# Fitting a minibinder to the exposed sheet of CarD

The binder covered a β-sheet surface of CarD, a bacterial transcription factor that binds RNA polymerase. One strand of the 84-residue minibinder paired with an exposed target strand, while its second helix lay across neighboring strands and loops.

Target sequence: MAKKKYDYSPNDFVVYPAHGVGKIVSIETQEVAGFELEMFVIAFEKDKMTLKVPTNKAEEVGMRSLASADVVADCMKTLKGKAKVKKAMWSRRAQEYEQKINSGDLIAIAEVVRDLHRADDQREQSYSERQLYEAALERLTREFAAVGNGNETDAGNEITDTLQSRASAA

Starting binder: MKKSNKENKKFAKKLVKFLIKAYKKGKLKDDIDLQIFGLALEVVKEANKNGIELKVKGDTIIMRDKDDPDEKDAIYIPKKFYRQ

Co-folded model of the target and the binder:
Amino acid sequence: MAKKKYDYSPNDFVVYPAHGVGKIVSIETQEVAGFELEMFVIAFEKDKMTLKVPTNKAEEVGMRSLASADVVADCMKTLKGKAKVKKAMWSRRAQEYEQKINSGDLIAIAEVVRDLHRADDQREQSYSERQLYEAALERLTREFAAVGNGNETDAGNEITDTLQSRASAA
Amino acid sequence: MKKSNKENKKFAKKLVKFLIKAYKKGKLKDDIDLQIFGLALEVVKEANKNGIELKVKGDTIIMRDKDDPDEKDAIYIPKKFYRQ
Repeated sequence: MAKKKYDYSPNDFVVYPAHGVGKIVSIETQEVAGFELEMFVIAFEKDKMTLKVPTNKAEEVGMRSLASADVVADCMKTLKGKAKVKKAMWSRRAQEYEQKINSGDLIAIAEVVRDLHRADDQREQSYSERQLYEAALERLTREFAAVGNGNETDAGNEITDTLQSRASAA
Repeated sequence: MKKSNKENKKFAKKLVKFLIKAYKKGKLKDDIDLQIFGLALEVVKEANKNGIELKVKGDTIIMRDKDDPDEKDAIYIPKKFYRQ
């Protein structure tokens, strides 16, 4: 215990880039071929998934604590901005969106939500575009909720209200 | 019928071959990444034996039991082990 220095403890919320917000359940040791391998055990509740990652690999994989309130505020500013949709082919744009969604960078994820959001009076999204938008929105909503009061509905409403109040609603 | 079941088995076979090669070279004792890969190989072998579905997402292998699809286990695998 005293000789282990972890940035994370059981019950901490963390963000794993490819999977989003999870919670440290435990730190466990597993023996492999006579060697002890120490692992964070991370639960992703909504995905009903438990991930094991070696404690000495957490930084390398880009795992982090929840965003600060300042970063959340910066995300809200990003959402208010005008959508910036490139003219590249959908397949290239989709690849860039997917990279941002799985980056662990909350500002980058907010940009995807901003750029893919469609107001009620705009052209309907394709299936693949809707899937990316919903994935990005889910990432943002889950982390906003975890930073705040834990209520995903309140966080989702705040994000949606912000998107509806921006220039595209004019 | 099955979208990616053959791809999962193909991926698992590639992992098994790669790990056996590393084991024969004695690298498991000297490299923590190879130890993690060895653990993942044991998981993949057990999954194939018991019909557990495997899916790769980013740097993780996700395992889903066909008899209990509501619970998934996942393990970190360094990207260098499955891009070759």

All structures and binding changes described here came from computation, with nothing measured in the lab. Each variant carried replacements in the binder and was compared with its parent, the best design up to that point.

## 1. Ile32Thr

Ile32, in the binder's second helix, rested against target Lys57. Due to Ile32Thr, the predicted interaction was reinforced, and this variant became the parent. The threonine kept that contact, reached target Pro54 and hydrogen-bonded to target Asn56. A small side chain offering both a methyl and a hydroxyl probably suited this partly polar loop.

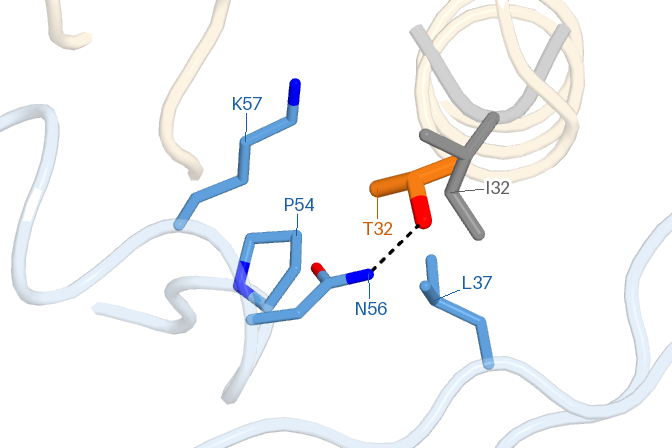
Ile32Thr beside target Pro54, Asn56 and Lys57, with the old side chain gray, the new one orange and target residues blue. Throughout, dashed lines are the polar contacts of just the one model drawn; the text counts only contacts that most of the models share.

## 2. Leu39Asp and Asp70Glu

Leu39, in the same helix, lay against target Met39, and the loop residue Asp70 grazed target Lys48. The computed verdict was an impaired binder, so the parent stayed. Asp39 only skimmed target Gln30 and Val32, while Glu70 remained marginal. Trading hydrophobic contact for a charge at 39 was the likelier cost, though it was not tested alone.

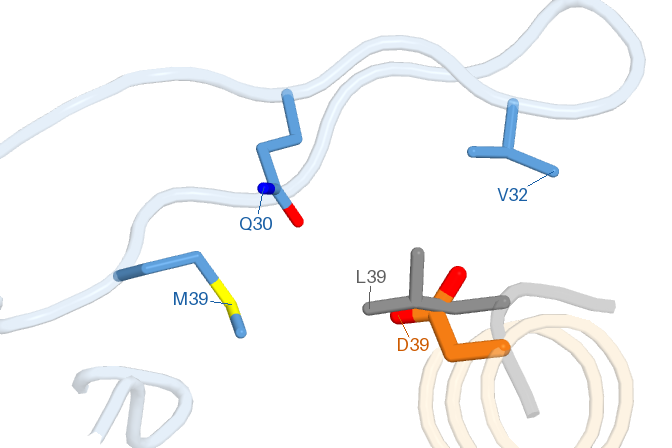
Leu39Asp with target Gln30, Val32 and Met39.

## 3. Ala74Val

Ala74, in the binder's third strand, sat against target Met49 and Leu51 and made backbone hydrogen bonds to target Thr50 and Lys52. With valine there, the binder was expected to fall far short of the parent. No reliable bound arrangement emerged. Valine normally favors strands, so I suspect there was too little room for its extra methyls.

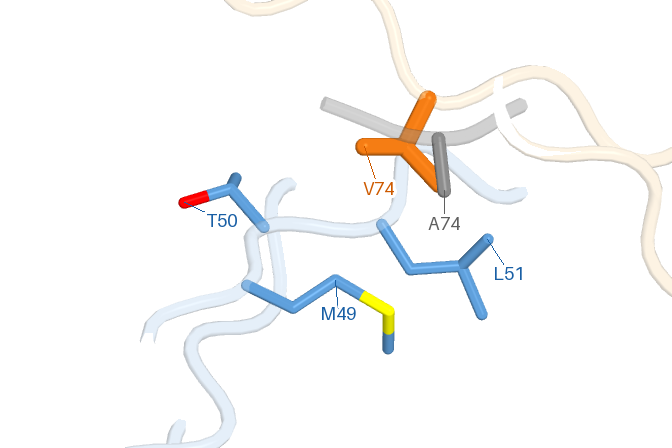
Ala74Val with target Met49, Thr50 and Leu51.

## 4. Ile75Val and Tyr76Leu

Further along that strand, Ile75 brushed target Leu51 and Lys52. Tyr76 paired its backbone with target Lys52 and contacted target Val53, Pro54, Lys57 and Val61. In the presence of both replacements, modelled binding was greatly diminished. The binder could not be placed with confidence. Leucine may have been unable to span the ring's contacts, but Val75 could also have contributed.

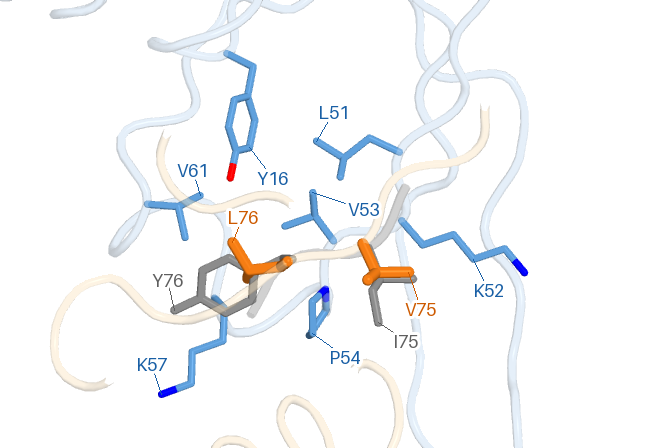
Ile75Val and Tyr76Leu with target Leu51, Lys52, Val53, Pro54 and Val61.

## 5. Glu71Leu and Ala74Asp

Glu71, in the loop before the third strand, lightly met target Lys48, while Ala74 faced target Met49 and Leu51. The computation gave much weaker binding for this pair. The docking was uncertain. A carboxylate against two hydrophobic side chains would plausibly be costly, although the effect of Leu71 was not separated out.

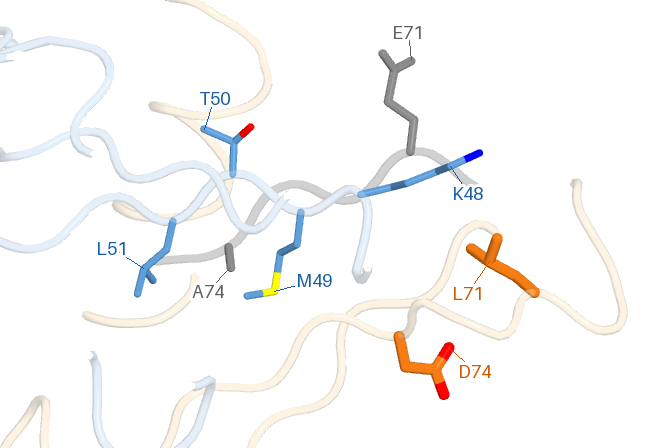
Glu71Leu and Ala74Asp, overlaid on the parent's pose, with target Lys48, Met49 and Leu51.

## 6. Asp33Ile and Gln35Leu

In the second helix, Asp33 formed a salt bridge with target Lys57, and Gln35 leaned on target Phe35 and Leu37. With both replaced, the predicted ranking fell far below the parent's. There was no trustworthy complex to inspect. Isoleucine cannot form the salt bridge, which offered one explanation, but either replacement could have been responsible.

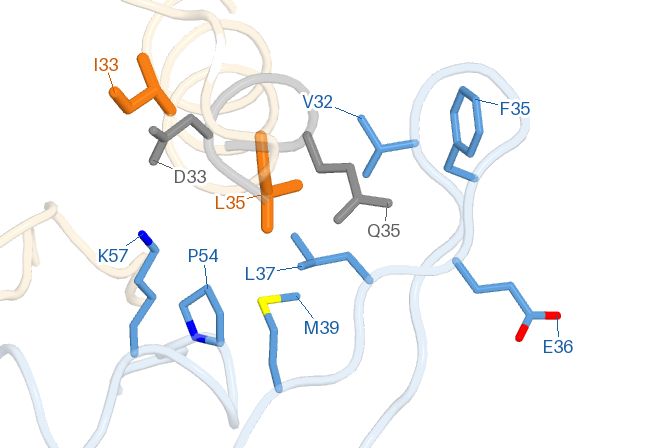
Asp33Ile and Gln35Leu, overlaid on the parent's pose, with target Phe35, Leu37 and Lys57.

## 7. Asp33Gly and Lys57Arg

Asp33 paired with the target's Lys57. The binder's own Lys57, in its first strand, contacted target His19 and lay near the like charge of target Arg139. These replacements severely undermined the predicted interaction. The binder's position was left unresolved. Glycine would remove the salt bridge and might loosen the helix, while arginine would retain the possible repulsion.

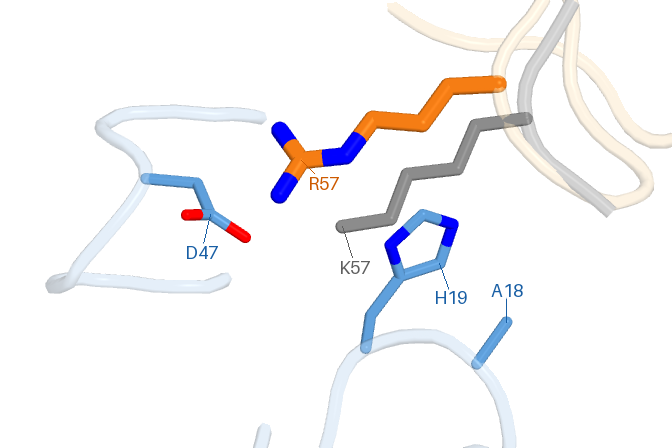
Lys57Arg in the binder, with target Ala18, His19 and Asp47.

## 8. Gln35Phe and Asp70Glu

Gln35 contacted target Phe35 and Leu37, and Asp70 was just within reach of target Lys48. The computed verdict was an improved binder, and both replacements were carried forward.

The new ring spread across target Gln30, Glu31, Val32, Phe35, Glu36 and Leu37, plausibly covering hydrophobic surface that glutamine had left open. The longer Glu70 formed a salt bridge with target Lys48. It had made no such bridge in variant 2, so its contribution may depend on context, and neither replacement could take sole credit.

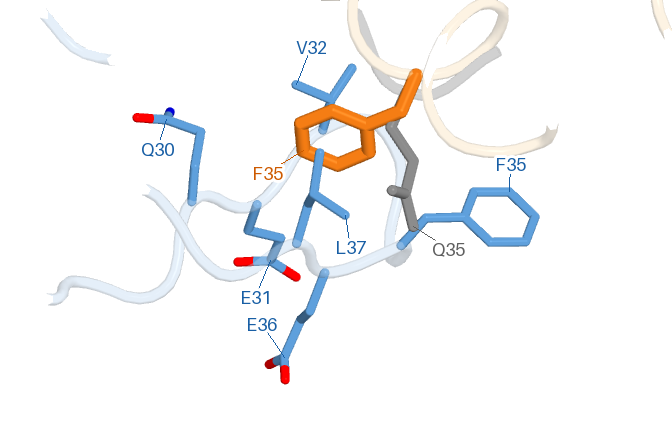
Gln35Phe with target Gln30, Val32, Phe35 and Leu37.

## 9. Glu71Leu and Tyr76Glu

Glu71 grazed target Lys48, while Tyr76 lay against target Val53, Pro54, Lys57 and Val61. As long as this pair was included, the binder was predicted to trail the parent by a wide margin. No convincing binding mode was found. Glutamate seemed a poor substitute for a ring among mostly nonpolar neighbors, though Leu71 again complicated the reading.

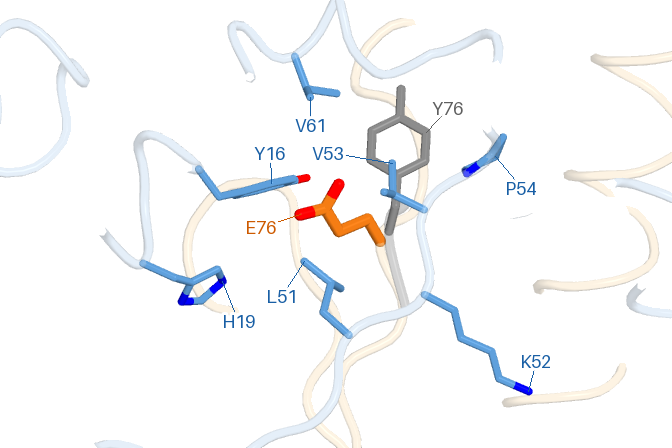
Tyr76Glu, overlaid on the parent's pose, with target Val53, Pro54 and Val61.

## 10. Lys72Met and Ala74Val

Lys72, in the third strand, hydrogen-bonded to the backbone of target Asp47 and paired its own backbone with target Lys48 and Thr50. Like Ala74, it touched target Met49. With both replacements present, modelled binding dropped sharply.

Strand pairing survived, as did the contacts with target Met49 and Leu51, but methionine lost the bond to target Asp47. Binder Ile62 shifted from target Met49 to His19, binder Leu39 lost contact with target Gln30, and binder Lys57 gained a bond to the backbone of target Ala18. Valine, already costly alone, may have nudged the binder out of its seat.

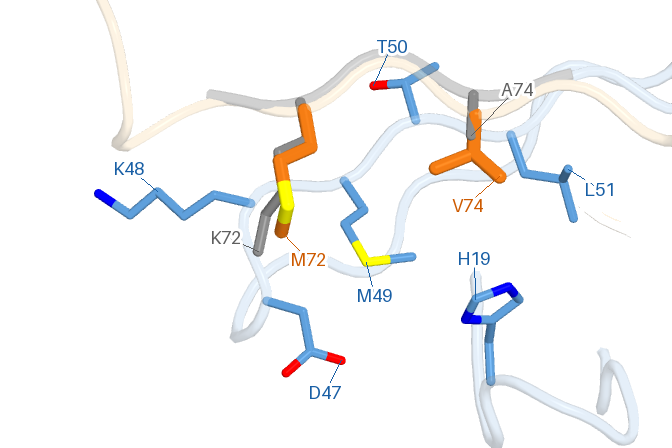
Lys72Met and Ala74Val with target Asp47, Met49 and Leu51.

## 11. Thr32Asn and Glu71Met

Thr32 contacted target Pro54, Asn56 and Lys57, hydrogen-bonding to the asparagine, while Glu71 hardly engaged target Lys48. Weaker binding was computed for this variant. Asn32 kept the hydrogen bond but exchanged the other contacts for target Leu37, and binder Phe35 lost target Glu36. Met71 settled against target Lys48, and binder Lys57 bonded to the backbone of target Ala18. These gains apparently did not make up for threonine's fit.

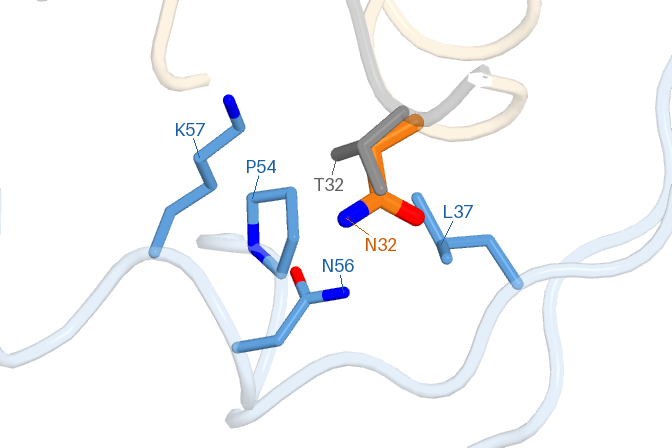
Thr32Asn with target Leu37, Pro54, Asn56 and Lys57.

## 12. Asp73Tyr and Ala74Gln

Asp73 skimmed target Thr50, next to where Ala74 met target Met49 and Leu51. With these two larger residues, the binder's predicted rank was far below the parent's. The complex was poorly defined. Crowding at 74 would fit the valine and aspartate results, though the tyrosine may have added its own penalty.

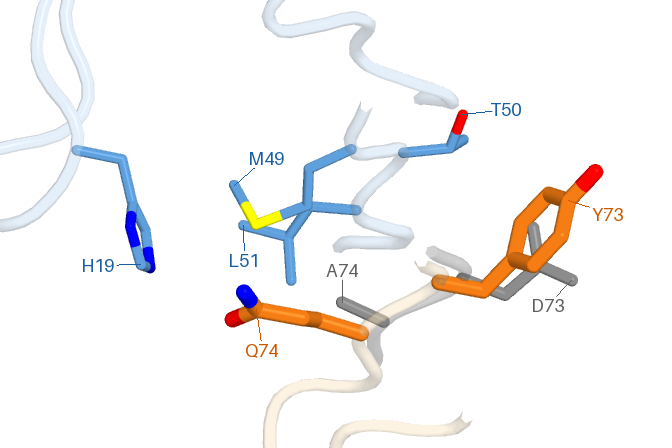
Asp73Tyr and Ala74Gln with target Met49, Thr50 and Leu51.

## 13. Glu71Lys and Lys80Arg

Glu71 only brushed target Lys48, and Lys80, in a loop near the binder's C-terminus, had no consistent target contact. The two replacements strengthened the predicted interaction, and both passed into the new parent. Lys71 remained peripheral, whereas Arg80 formed a salt bridge with target Glu60, despite approaching the positive target Lys57. That bridge was the most evident explanation, although it was not isolated.

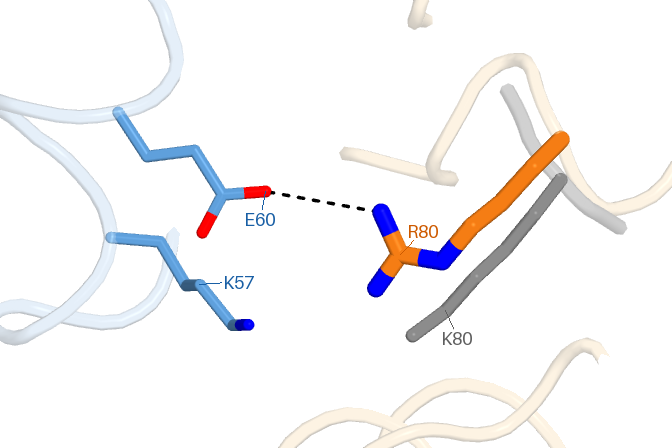
Lys80Arg with target Lys57 and Glu60.

## 14. Gly38Tyr and Tyr76Lys

Gly38, in the second helix, made glancing contact with target Val32, while Tyr76 covered the patch around target Pro54 and Val61. The computed verdict was a badly impaired binder. Its placement was unreliable. Lysine would give up the ring's broad surface, and a tyrosine at 38 might have crowded the helix.

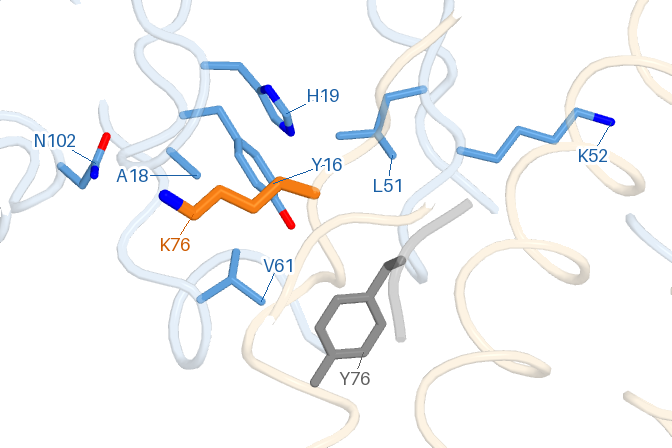
Tyr76Lys, overlaid on the parent's pose, with target Leu51, Lys52 and Val61.

## 15. Ile75Asp

Ile75 had only slight contact with target Leu51 and Lys52. Carrying aspartate there, the binder was expected to underperform the parent severely. No dependable complex was obtained, and such sparse contacts did not explain the loss. Isoleucine favors strands and aspartate does not, so the replacement may have destabilized the pairing strand itself.

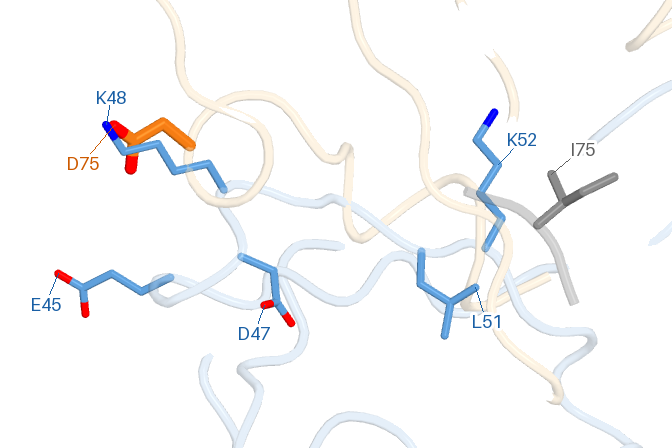
Ile75Asp, overlaid on the parent's pose, with target Asp47, Leu51 and Lys52.

## 16. Asp33Pro and Tyr76Leu

Both original residues engaged target Lys57, Asp33 through its salt bridge and Tyr76 as part of its wider contact patch. In the presence of this pair, predicted binding was much reduced. The model settled on no clear arrangement. Losing the charge pair, losing the ring or constraining the helix with proline could each have contributed.

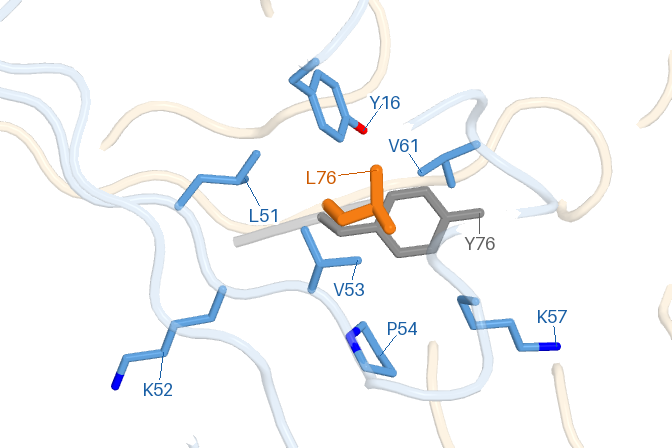
Tyr76Leu with target Val53, Pro54, Lys57 and Val61.

## 17. Asn8Gln and Gln84Asn

Neither Asn8, in the first helix, nor the terminal Gln84 made lasting contact with the target. Computed binding was essentially unaltered, and the parent was retained. The new residues also stayed clear of CarD, as one might expect of conservative changes outside the interface.

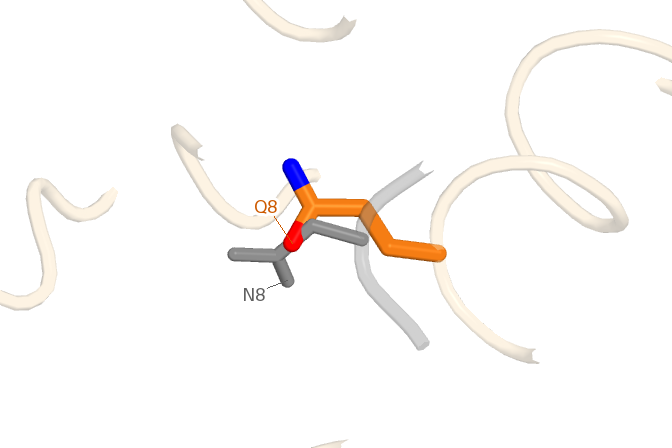
Asn8Gln, with no target residue close enough to be drawn.

## What CarD wants from a binder

Variant 13 was the best overall, combining Ile32Thr, Gln35Phe, Asp70Glu, Glu71Lys and Lys80Arg. It was predicted to bind far better than the starting design, with a confidently modelled interface.

Final binder: MKKSNKENKKFAKKLVKFLIKAYKKGKLKDDTDLFIFGLALEVVKEANKNGIELKVKGDTIIMRDKDDPEKKDAIYIPKRFYRQ

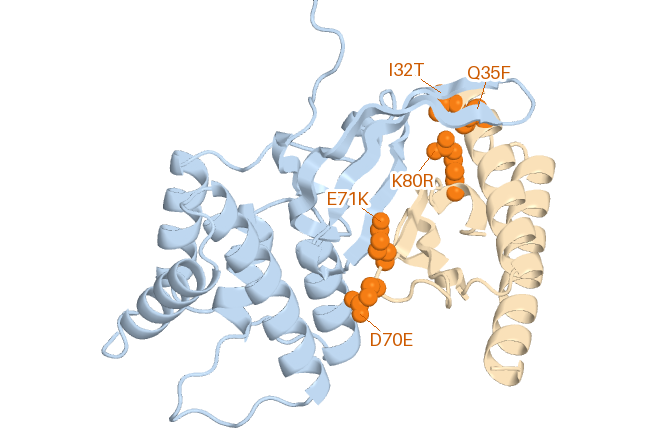
The final complex, with the target pale blue, the binder pale orange and side chains that differ from the start as orange spheres.

The predictions favor a binder strand paired with target Lys48, Thr50 and Lys52. Along it, they favor lysine at 72 to reach the backbone of target Asp47, a small alanine at 74 against target Met49 and Leu51, isoleucine at 75, and tyrosine at 76 over target Val53, Pro54 and Val61.

On the binder's helix, they favor threonine at 32 beside target Asn56, aspartate at 33 opposite target Lys57, and phenylalanine at 35 with leucine at 39 near target Val32. At the rim, the best design paired its Glu70 with target Lys48 and its Arg80 with target Glu60.

They argue against enlarging binder position 74, placing an acid at 39 or 75, or giving up Asp33 or Tyr76. The evidence is firmest for 32, 74 and 75, the only positions replaced on their own.